# Mutational analysis of a nanobody designed against thioredoxin

The target was thioredoxin, with the sequence: MVKQIENKENFDSELKEAGEKLVVVNSSATWCKPCKMIKPFFHSFCEEYSGMIFIEVDVDDCQDVATTQDEMKYMPTFQFYKNGQKMSEVSGTNKEKLKSMNSSNCGSC

The starting nanobody, numbered sequentially rather than by an antibody scheme, was: QVQLQESGGGLVQAGGSLRLSCAASGSIESKNYLTWYRQAPGKQREWVATMDSDGDLHYASSVEGRFTLSRDNAKNTVYLQMNSLKPEDTAVYYCNLRDYSGAYWGQGTQVTVSS

Structure prediction before any mutation:
């Protein structure tokens, strides 16, 4: 199940509780049409990649995590975290690229 | 390398109207999002309205039907027409532009709606 992040404490807690699991963060906004288009594809990952954690952040609603909002460029942006550290990111709606990054960043999931 | 300048703020009575302007200069990419945010004292910054990269207009439910975005391409300016203003619309209004090169902010313009 994709987890909805409401604040920085919630975000930090999810990263900590994930341990060594890969965490994939989908950053979006309600006015972002490409974000809406790719959302069902992103949500399907929970069944395909049971060893990974998938979370969503709305950049306009989540002020503490949205400190990165001033740095957020084009959307959607997917960020990959492991052991609390950002590994990589990709922006846009390339489904094959996003899926390949799940595999390459996860390694032995 | 994009500069944004807001203008048009001021003091107005409830029920009144103001038009805000966000003038953009510099190297502006064709695919961009132009967004108005507002922030009242002691409150979190709130999304108001966005003109997306296709030119479609999006509004927060609190302002839909009262606020209208428009654009003057010759002046690289986006407008926020604010009608039927309420005291809860009082805030500093910021424009923001996002493209692949970065996110850019204006300095803000104060809107004060008196009852």
């Amino acid at each position: 199940m994709v987890k909805q992040i409401e604040n920085k404490e919630n975000f930090d807690s999810e990263l900590k509780e994930a341990g060594e699991k890969l965490v994939v963060v989908n950053s979006s906004a309600t006015w972002c049409k490409p974000c809406k288009m790719i959302k069902p594809f992103f949500h399907s990952f929970c069944e395909e990649y049971s060893g990974m954690i998938f979370i969503e952040v709305d950049v306009d609603d989540c002020q503490d995590v949205a400190t990165t909002q001033d740095e957020m460029k084009y959307m959607p942006t997917f960020q990959f975290y492991k052991n609390g550290q950002k590994m990589s990111e990709v922006s846009g709606t390339n489904k094959e690229k996003l899926k390949s990054m799940n595999s390459s960043n996860c390694g032995s999931c | 390398q994009v500069q944004l300048q807001e203008s048009g703020g001021g003091l107005v009575q409830a029920g009144g109207s103001l038009r805000l302007s966000c003038a953009a200069s510099g190297s502006i990419e064709s695919k961009n999002y132009l967004t108005w945010y507002r922030q009242a004292p002691g409150k979190q910054r709130e999304w108001v309205a966005t003109m997306d990269s296709d030119g479609d207009l999006h509004y927060a439910s609190s302002v839909e039907g009262r606020f209208t975005l428009s654009r003057d391409n010759a002046k690289n300016t986006v407008y926020l027409q604010m009608n039927s203003l309420k005291p809860e619309d009082t805030a500093v209004y910021y424009c923001n532009l996002r493209d692949y090169s970065g996110a850019y902010w204006g300095q803000g313009t104060q809107v004060t709606v008196s009852s």

All structures and changes in binding described here were computed, and none was verified by experiment.

## D52A

Predicted binding was weaker with the CDR2 mutation D52A than in the starting design. Binder Asp52 had formed a salt bridge with target Lys33, whereas the alanine variant could not be placed reliably on the target. Losing a negative charge beside the lysine was the likely cause.

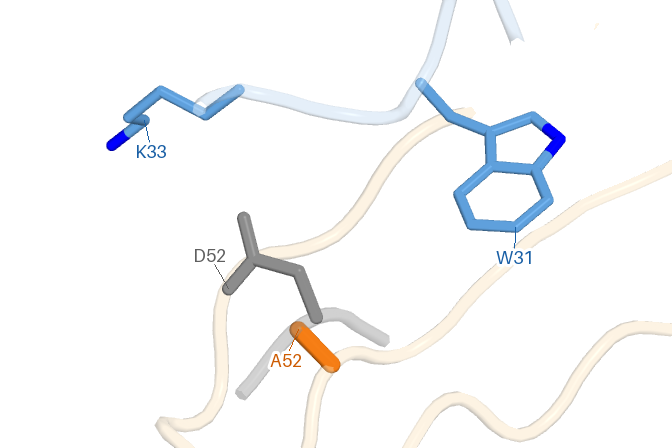
D52A near target Trp31 and Lys33, with the old side chain in gray, the new one in orange and target residues in blue. Only one of the repeated predictions is pictured each time, with dashes for its possible hydrogen bonds; only those that persist from model to model count as bonds in the text.

## G102W

The CDR3 variant G102W scored far below the starting design. Binder Gly102 had only grazed target Lys73, and with tryptophan no dependable binding mode emerged. The loop may have lacked room for an indole, or needed a backbone conformation accessible to glycine.

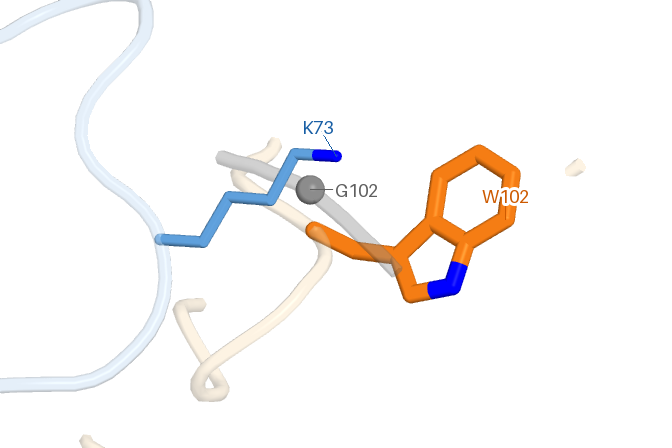
G102W superimposed on the earlier design's pose, beside target Lys73.

## Y33F

Computed binding went up with Y33F in CDR1, and this variant became the current lead. Binder Tyr33 had rested against target Trp31 and Tyr74; phenylalanine kept both and also reached Cys32 and Pro34. Elsewhere, binder Lys31 gained packing against target Tyr74, and binder Tyr100 against target Ser91. Removing the hydroxyl probably let the ring settle into a largely nonpolar patch.

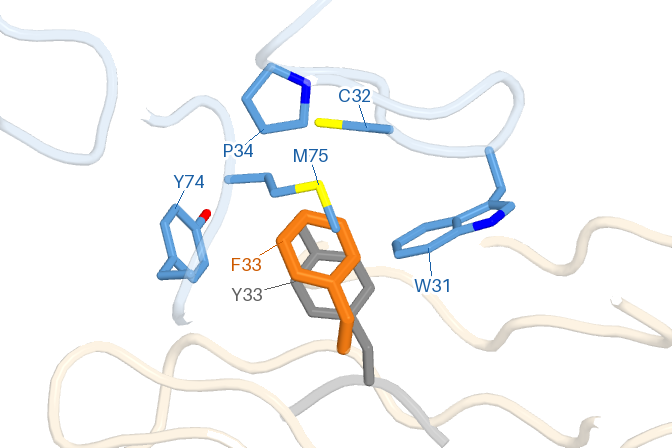
Y33F among target Trp31, Cys32, Pro34, Tyr74 and Met75.

## D99Q

D99Q, in CDR3, scored above the current lead and was carried forward alongside Y33F. Aspartate and glutamine made the same backbone-to-backbone hydrogen bond with target Tyr74, so the contacts did not explain the gain. A neutral side chain may have been cheaper to shield from water.

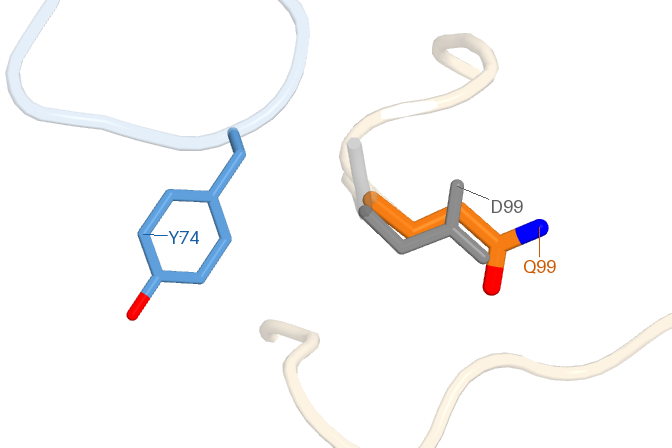
D99Q beside target Tyr74.

## D54W and R98Q

Combining D54W in CDR2 with R98Q in CDR3 was computed to be strongly unfavorable. Binder Asp54 had formed a salt bridge with target Lys33, while binder Arg98 had lain against target Trp31 and Lys73 and hydrogen-bonded to the Met72 backbone. The variant yielded no trustworthy model of the complex. Either the lost charge pair or the shorter reach of glutamine could have been responsible.

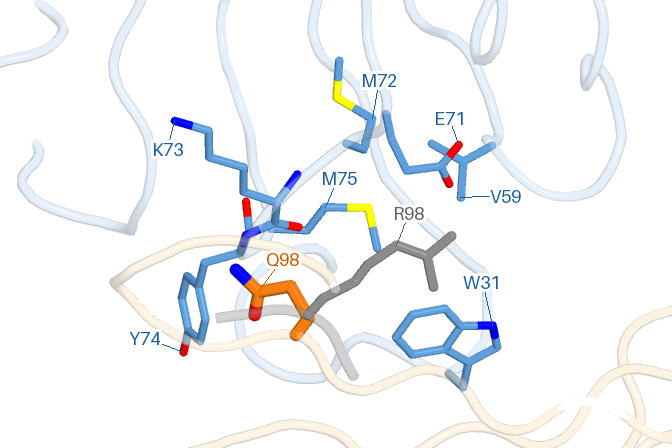
R98Q overlaid on the earlier pose, with target Trp31, Val59 and Glu71 through Met75.

## R98L and S101M

With the CDR3 mutations R98L and S101M, predicted binding was much weaker than for the current lead. The nanobody's position on the target became uncertain. Leucine could not reproduce a side-chain hydrogen bond from binder Arg98 to the target Met72 backbone, and methionine added bulk where binder Ser101 had only brushed target Lys73. Suspicion again fell on Arg98, although it was not mutated alone.

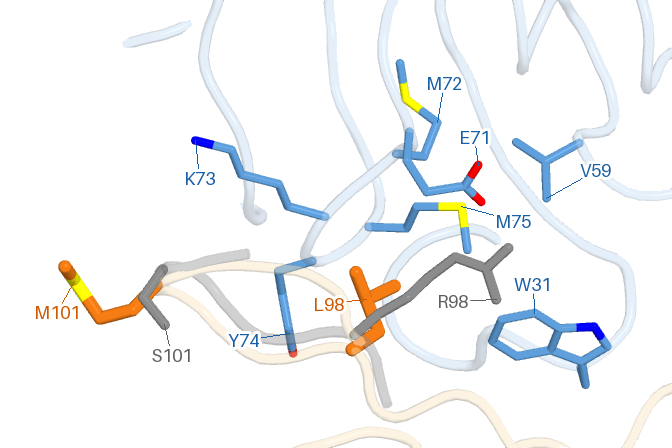
R98L and S101M overlaid on the earlier pose, with target Trp31, Val59 and Glu71 through Met75.

## Y100A

Computed binding went down with Y100A in CDR3. The ring of binder Tyr100 had packed against target Tyr74 and Ser91, whereas alanine made only marginal contact with target Lys73 and Tyr74. A methyl group was apparently too small to cover this surface.

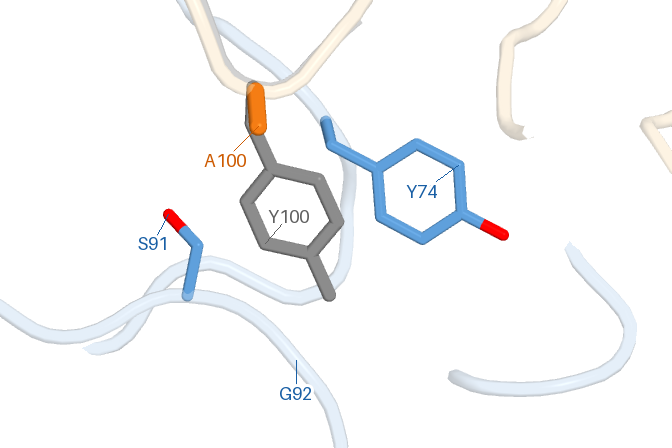
Y100A facing target Tyr74, Ser91 and Gly92.

## T50V and H58Y

The CDR2 pair T50V and H58Y was computed to be favorable, and both joined Y33F and D99Q in the current lead. Each position packed against target Trp31 before and after mutation. New contacts appeared between binder Tyr37 and target Gln69, and between binder Tyr100 and target Gly92. Valine replaced a hydroxyl with a methyl and tyrosine supplied a larger ring, plausibly giving the target's indole a more hydrophobic surround. Their separate contributions were unknown.

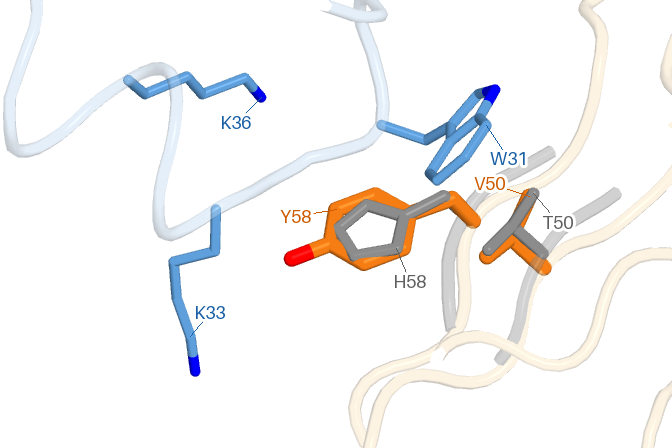
T50V and H58Y with target Trp31, Lys33 and Lys36.

## Y100R

Y100R scored far below the current lead. Binder Tyr100 had covered target Tyr74, Ser91 and Gly92; arginine retained packing only with Tyr74 and formed a hydrogen bond to the Ser91 backbone. That bond seemingly could not repay the loss of a flat ring and the cost of partly burying a charge.

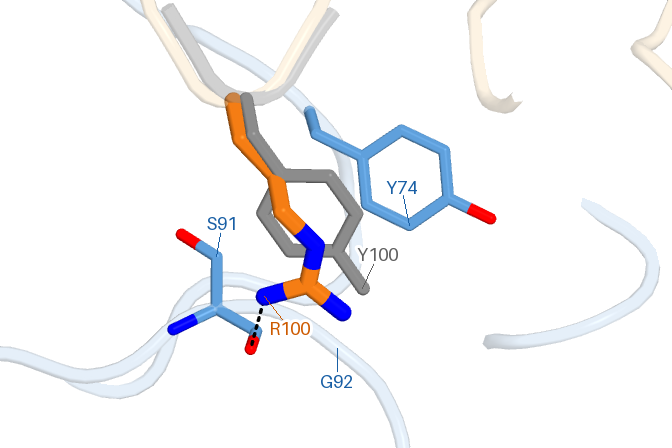
Y100R with target Tyr74, Ser91 and Gly92.

## D52N

Predicted binding became much weaker with D52N in CDR2. Binder Asp52 made only glancing contact with target Lys33 in the current lead, yet the asparagine variant had no well-defined placement. Direct contact hardly accounted for so large an effect. Since both alanine and the similarly sized asparagine removed the charge, longer-range attraction to the lysine may have mattered.

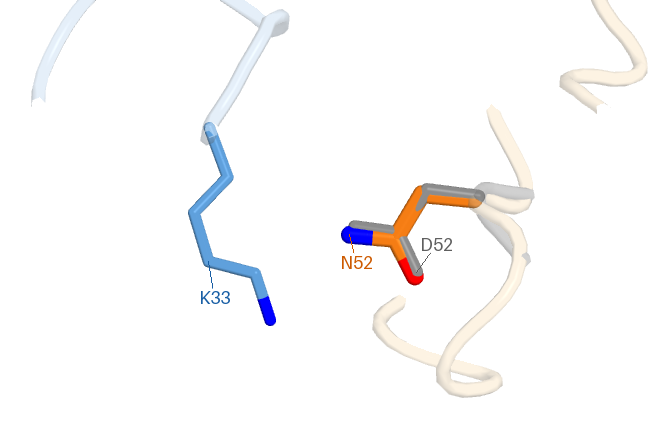
D52N superimposed on the earlier pose, near target Lys33.

## K31R and F33W

Computed binding went down sharply when K31R and F33W were introduced together in CDR1. Binder Trp33 kept the phenylalanine's partners and added target Met75, but binder Arg31 scarcely reached target Tyr74, against which the lysine had packed. Binder Gln99 lost its backbone hydrogen bond with that tyrosine, and binder Tyr37 and Arg98 lost packing with target Gln69 and Met72, respectively. The larger ring may have wedged the surfaces apart, though its effect was not isolated.

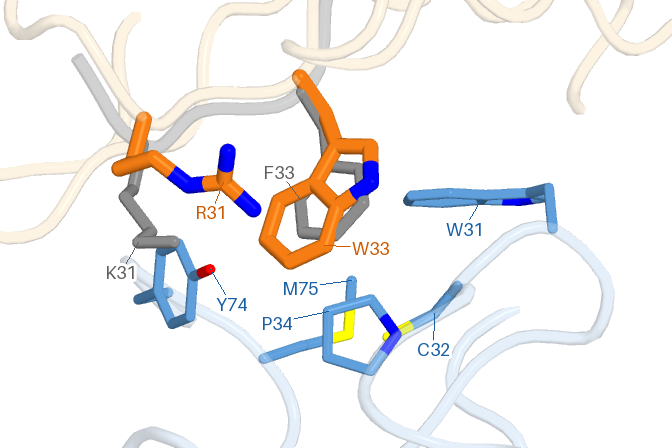
K31R and F33W with target Trp31, Cys32, Pro34, Tyr74 and Met75.

## Y100L

Y100L was computed to be highly unfavorable. Leucine still met target Tyr74 and Ser91 but no longer reached Gly92. Binder Arg98 gained contact with target Met75 while losing a hydrogen bond to the target Gln69 backbone, and binder Tyr37 and Gln44 ceased to pack against target Gln69 and Gln63, respectively. Hydrophobicity alone thus appeared insufficient at position 100, where the tyrosine's length and flat shape may have helped to seat the whole nanobody.

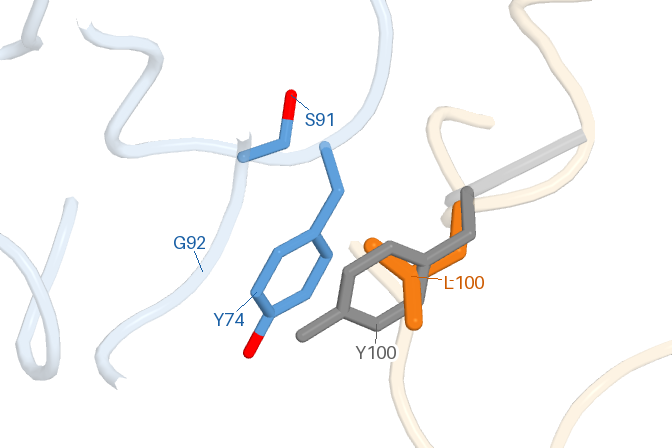
Y100L against target Tyr74, Ser91 and Gly92.

## Q99I

Q99I left predicted binding essentially unchanged, and the current lead kept glutamine. Isoleucine preserved the main-chain hydrogen bond with target Tyr74. The similar results for polar and branched nonpolar residues suggested that this position worked mainly through its backbone.

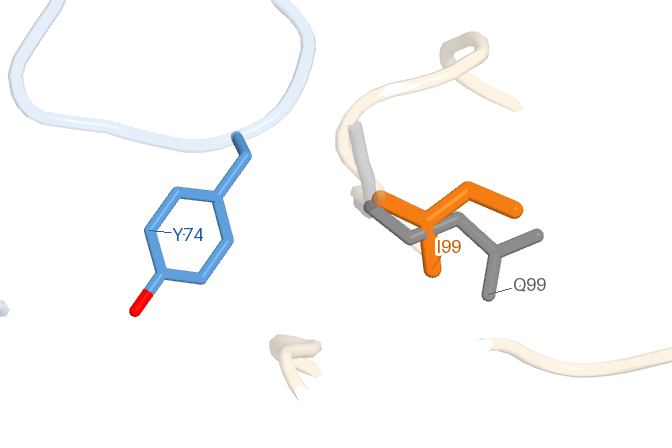
Q99I next to target Tyr74.

## D54G and Y100T

The variant carrying D54G and Y100T scored far below the current lead. Glycine at binder position 54 gave up the salt bridge to target Lys33 and made no persistent contact. Binder Thr100 still packed against target Tyr74, but not Ser91 or Gly92. Both loops lost interactions, so the penalty could not be apportioned.

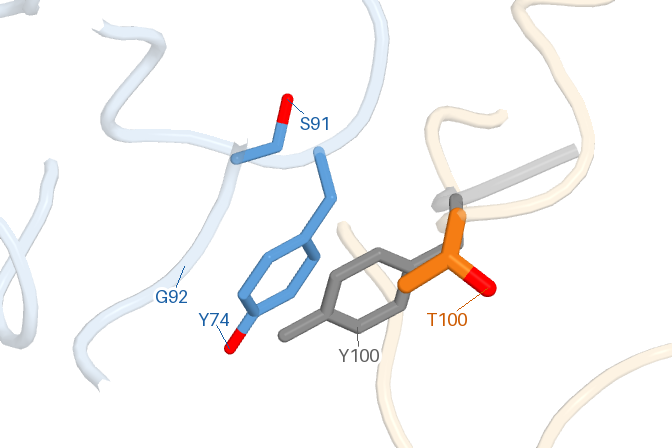
Y100T with target Tyr74, Ser91 and Gly92.

## Q99E and Y100E

Q99E and Y100E together made predicted binding much weaker. Binder Gln99 had bonded to the backbone of target Tyr74, and binder Tyr100 had lain across target Tyr74, Ser91 and Gly92; with the glutamates, no credible complex was obtained. Adjacent carboxylates, which are costly to strip of water, were probably a poor match for a surface previously covered by a ring.

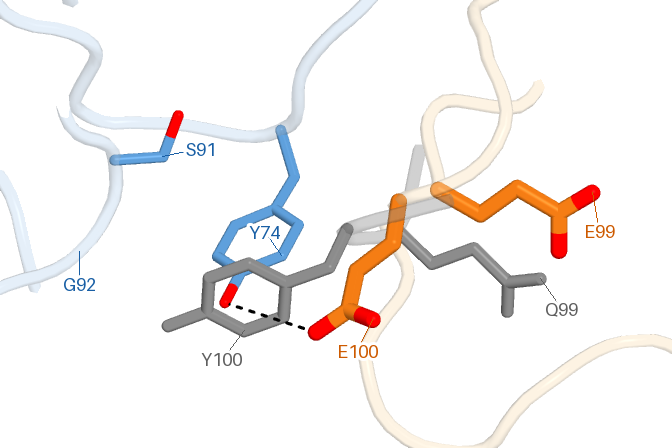
Q99E and Y100E near target Tyr74, Ser91 and Gly92.

## K31R and S101Y

Computed binding went down with K31R in CDR1 and S101Y in CDR3. Binder Arg31 packed against target Tyr74 as lysine had, and binder Tyr101 skimmed target Lys73 where serine had lacked a stable contact. Binder Arg98 gained target Met75, but its hydrogen bond to target Gln69 disappeared, as did the packing of binder Tyr37 on Gln69 and binder Tyr100 on target Gly92. The added bulk seemed to disturb existing interactions while offering little in return.

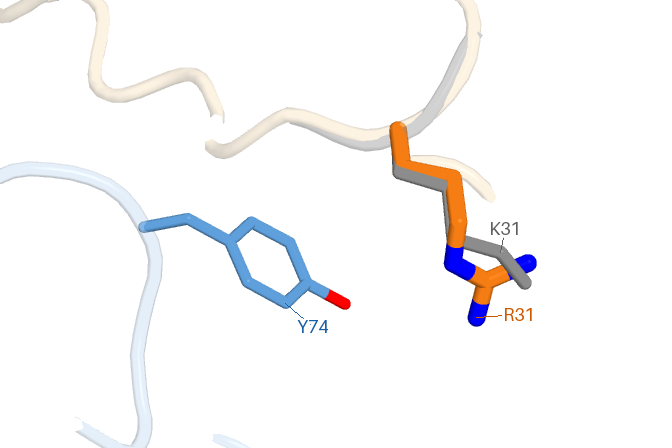
K31R beside target Tyr74.

## Y58N

The CDR2 variant Y58N scored below the current lead. Asparagine exchanged the tyrosine's packing on target Trp31 for a hydrogen bond to that residue's backbone. The salt bridge between binder Asp54 and target Lys33 was lost, along with the contacts of binder Tyr37 and Arg98 with target Gln69, although Arg98 gained target Met75. Covering the indole appeared more valuable than the polar bond.

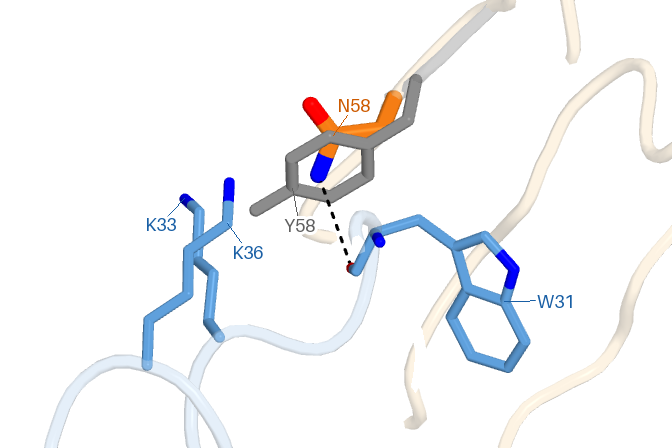
Y58N with target Trp31, Lys33 and Lys36.

## A103G

A103G, in CDR3, was computed to be strongly unfavorable. Binder Ala103 had sat against target Glu71, and with glycine the bound arrangement could not be predicted with confidence. Besides removing a small contact, glycine may have made the loop too flexible to hold its shape.

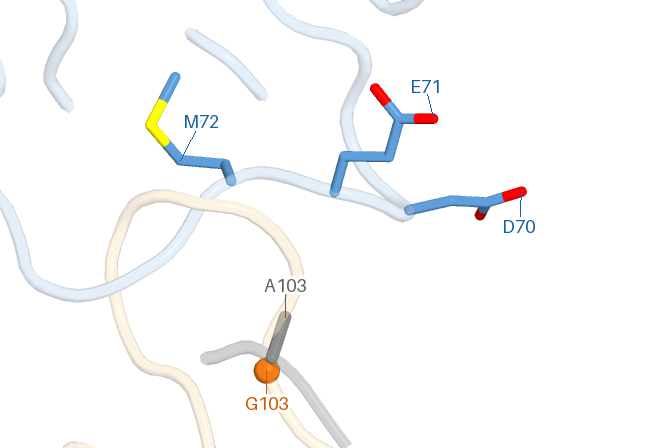
A103G laid over the earlier pose, with target Asp70, Glu71 and Met72.

## F33Y

With the reversion F33Y, predicted binding was much weaker than for the current lead. Tyrosine retained target Trp31, Cys32 and Tyr74 and formed a hydrogen bond to the target Met75 backbone, but lost Pro34. In agreement with Y33F, the hydroxyl seemed to hold the ring away from its best nonpolar fit, even when it found a partner.

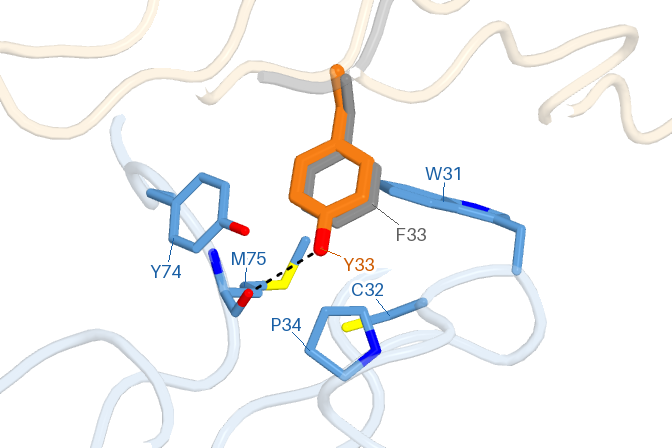
F33Y among target Trp31, Cys32, Pro34, Tyr74 and Met75.

## The resulting design

The best design carried Y33F, T50V, H58Y and D99Q. It scored far above the starting nanobody, and its interface was predicted with confidence.

Its sequence was: QVQLQESGGGLVQAGGSLRLSCAASGSIESKNFLTWYRQAPGKQREWVAVMDSDGDLYYASSVEGRFTLSRDNAKNTVYLQMNSLKPEDTAVYYCNLRQYSGAYWGQGTQVTVSS

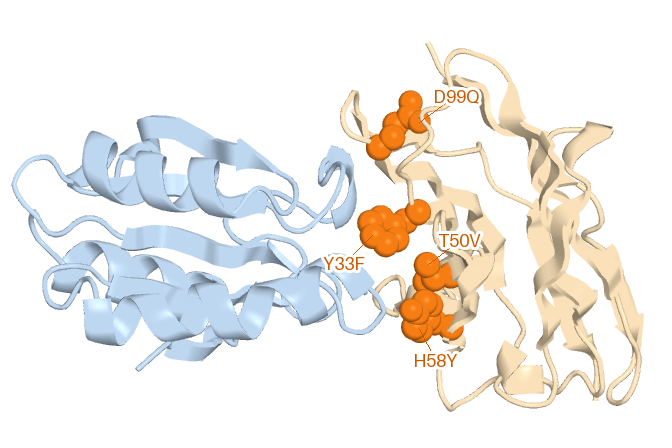
The final complex, with thioredoxin in pale blue, the nanobody in pale orange and the mutated side chains as orange spheres.

## What the predictions favored

The predictions favored close nonpolar coverage of target Trp31 and Tyr74. Phenylalanine was preferred at binder position 33, where it spanned both rings and reached target Cys32 and Pro34. Binder Val50 and Tyr58, favorable as a pair, joined framework Trp47 around target Trp31. Binder Tyr100 lay across target Tyr74, Ser91 and Gly92, and every variant replacing it scored lower.

Around this core, the models favored keeping binder Asp52 near target Lys33, which formed salt bridges with binder Asp54 and Asp56. Binder Arg98 hydrogen-bonded to the backbones of target Gln69 and Met72. Support for Asp54 and Arg98 came only from double mutations, and Asp56 was never varied. Also untested were binder framework residues Tyr37, Gln44, Arg45 and Trp105, which together engaged target Asp60, Gln63, Gln69 and Asp70. In CDR3, position 99 accepted neutral glutamine or isoleucine, and position 103 favored alanine over glycine.

The predictions argued against removing negative charge near target Lys33, trading aromatic packing for an isolated hydrogen bond, and placing tryptophan at binder position 102. Less certainly, because other mutations accompanied them, they also disfavored bulkier side chains at binder positions 33 and 101.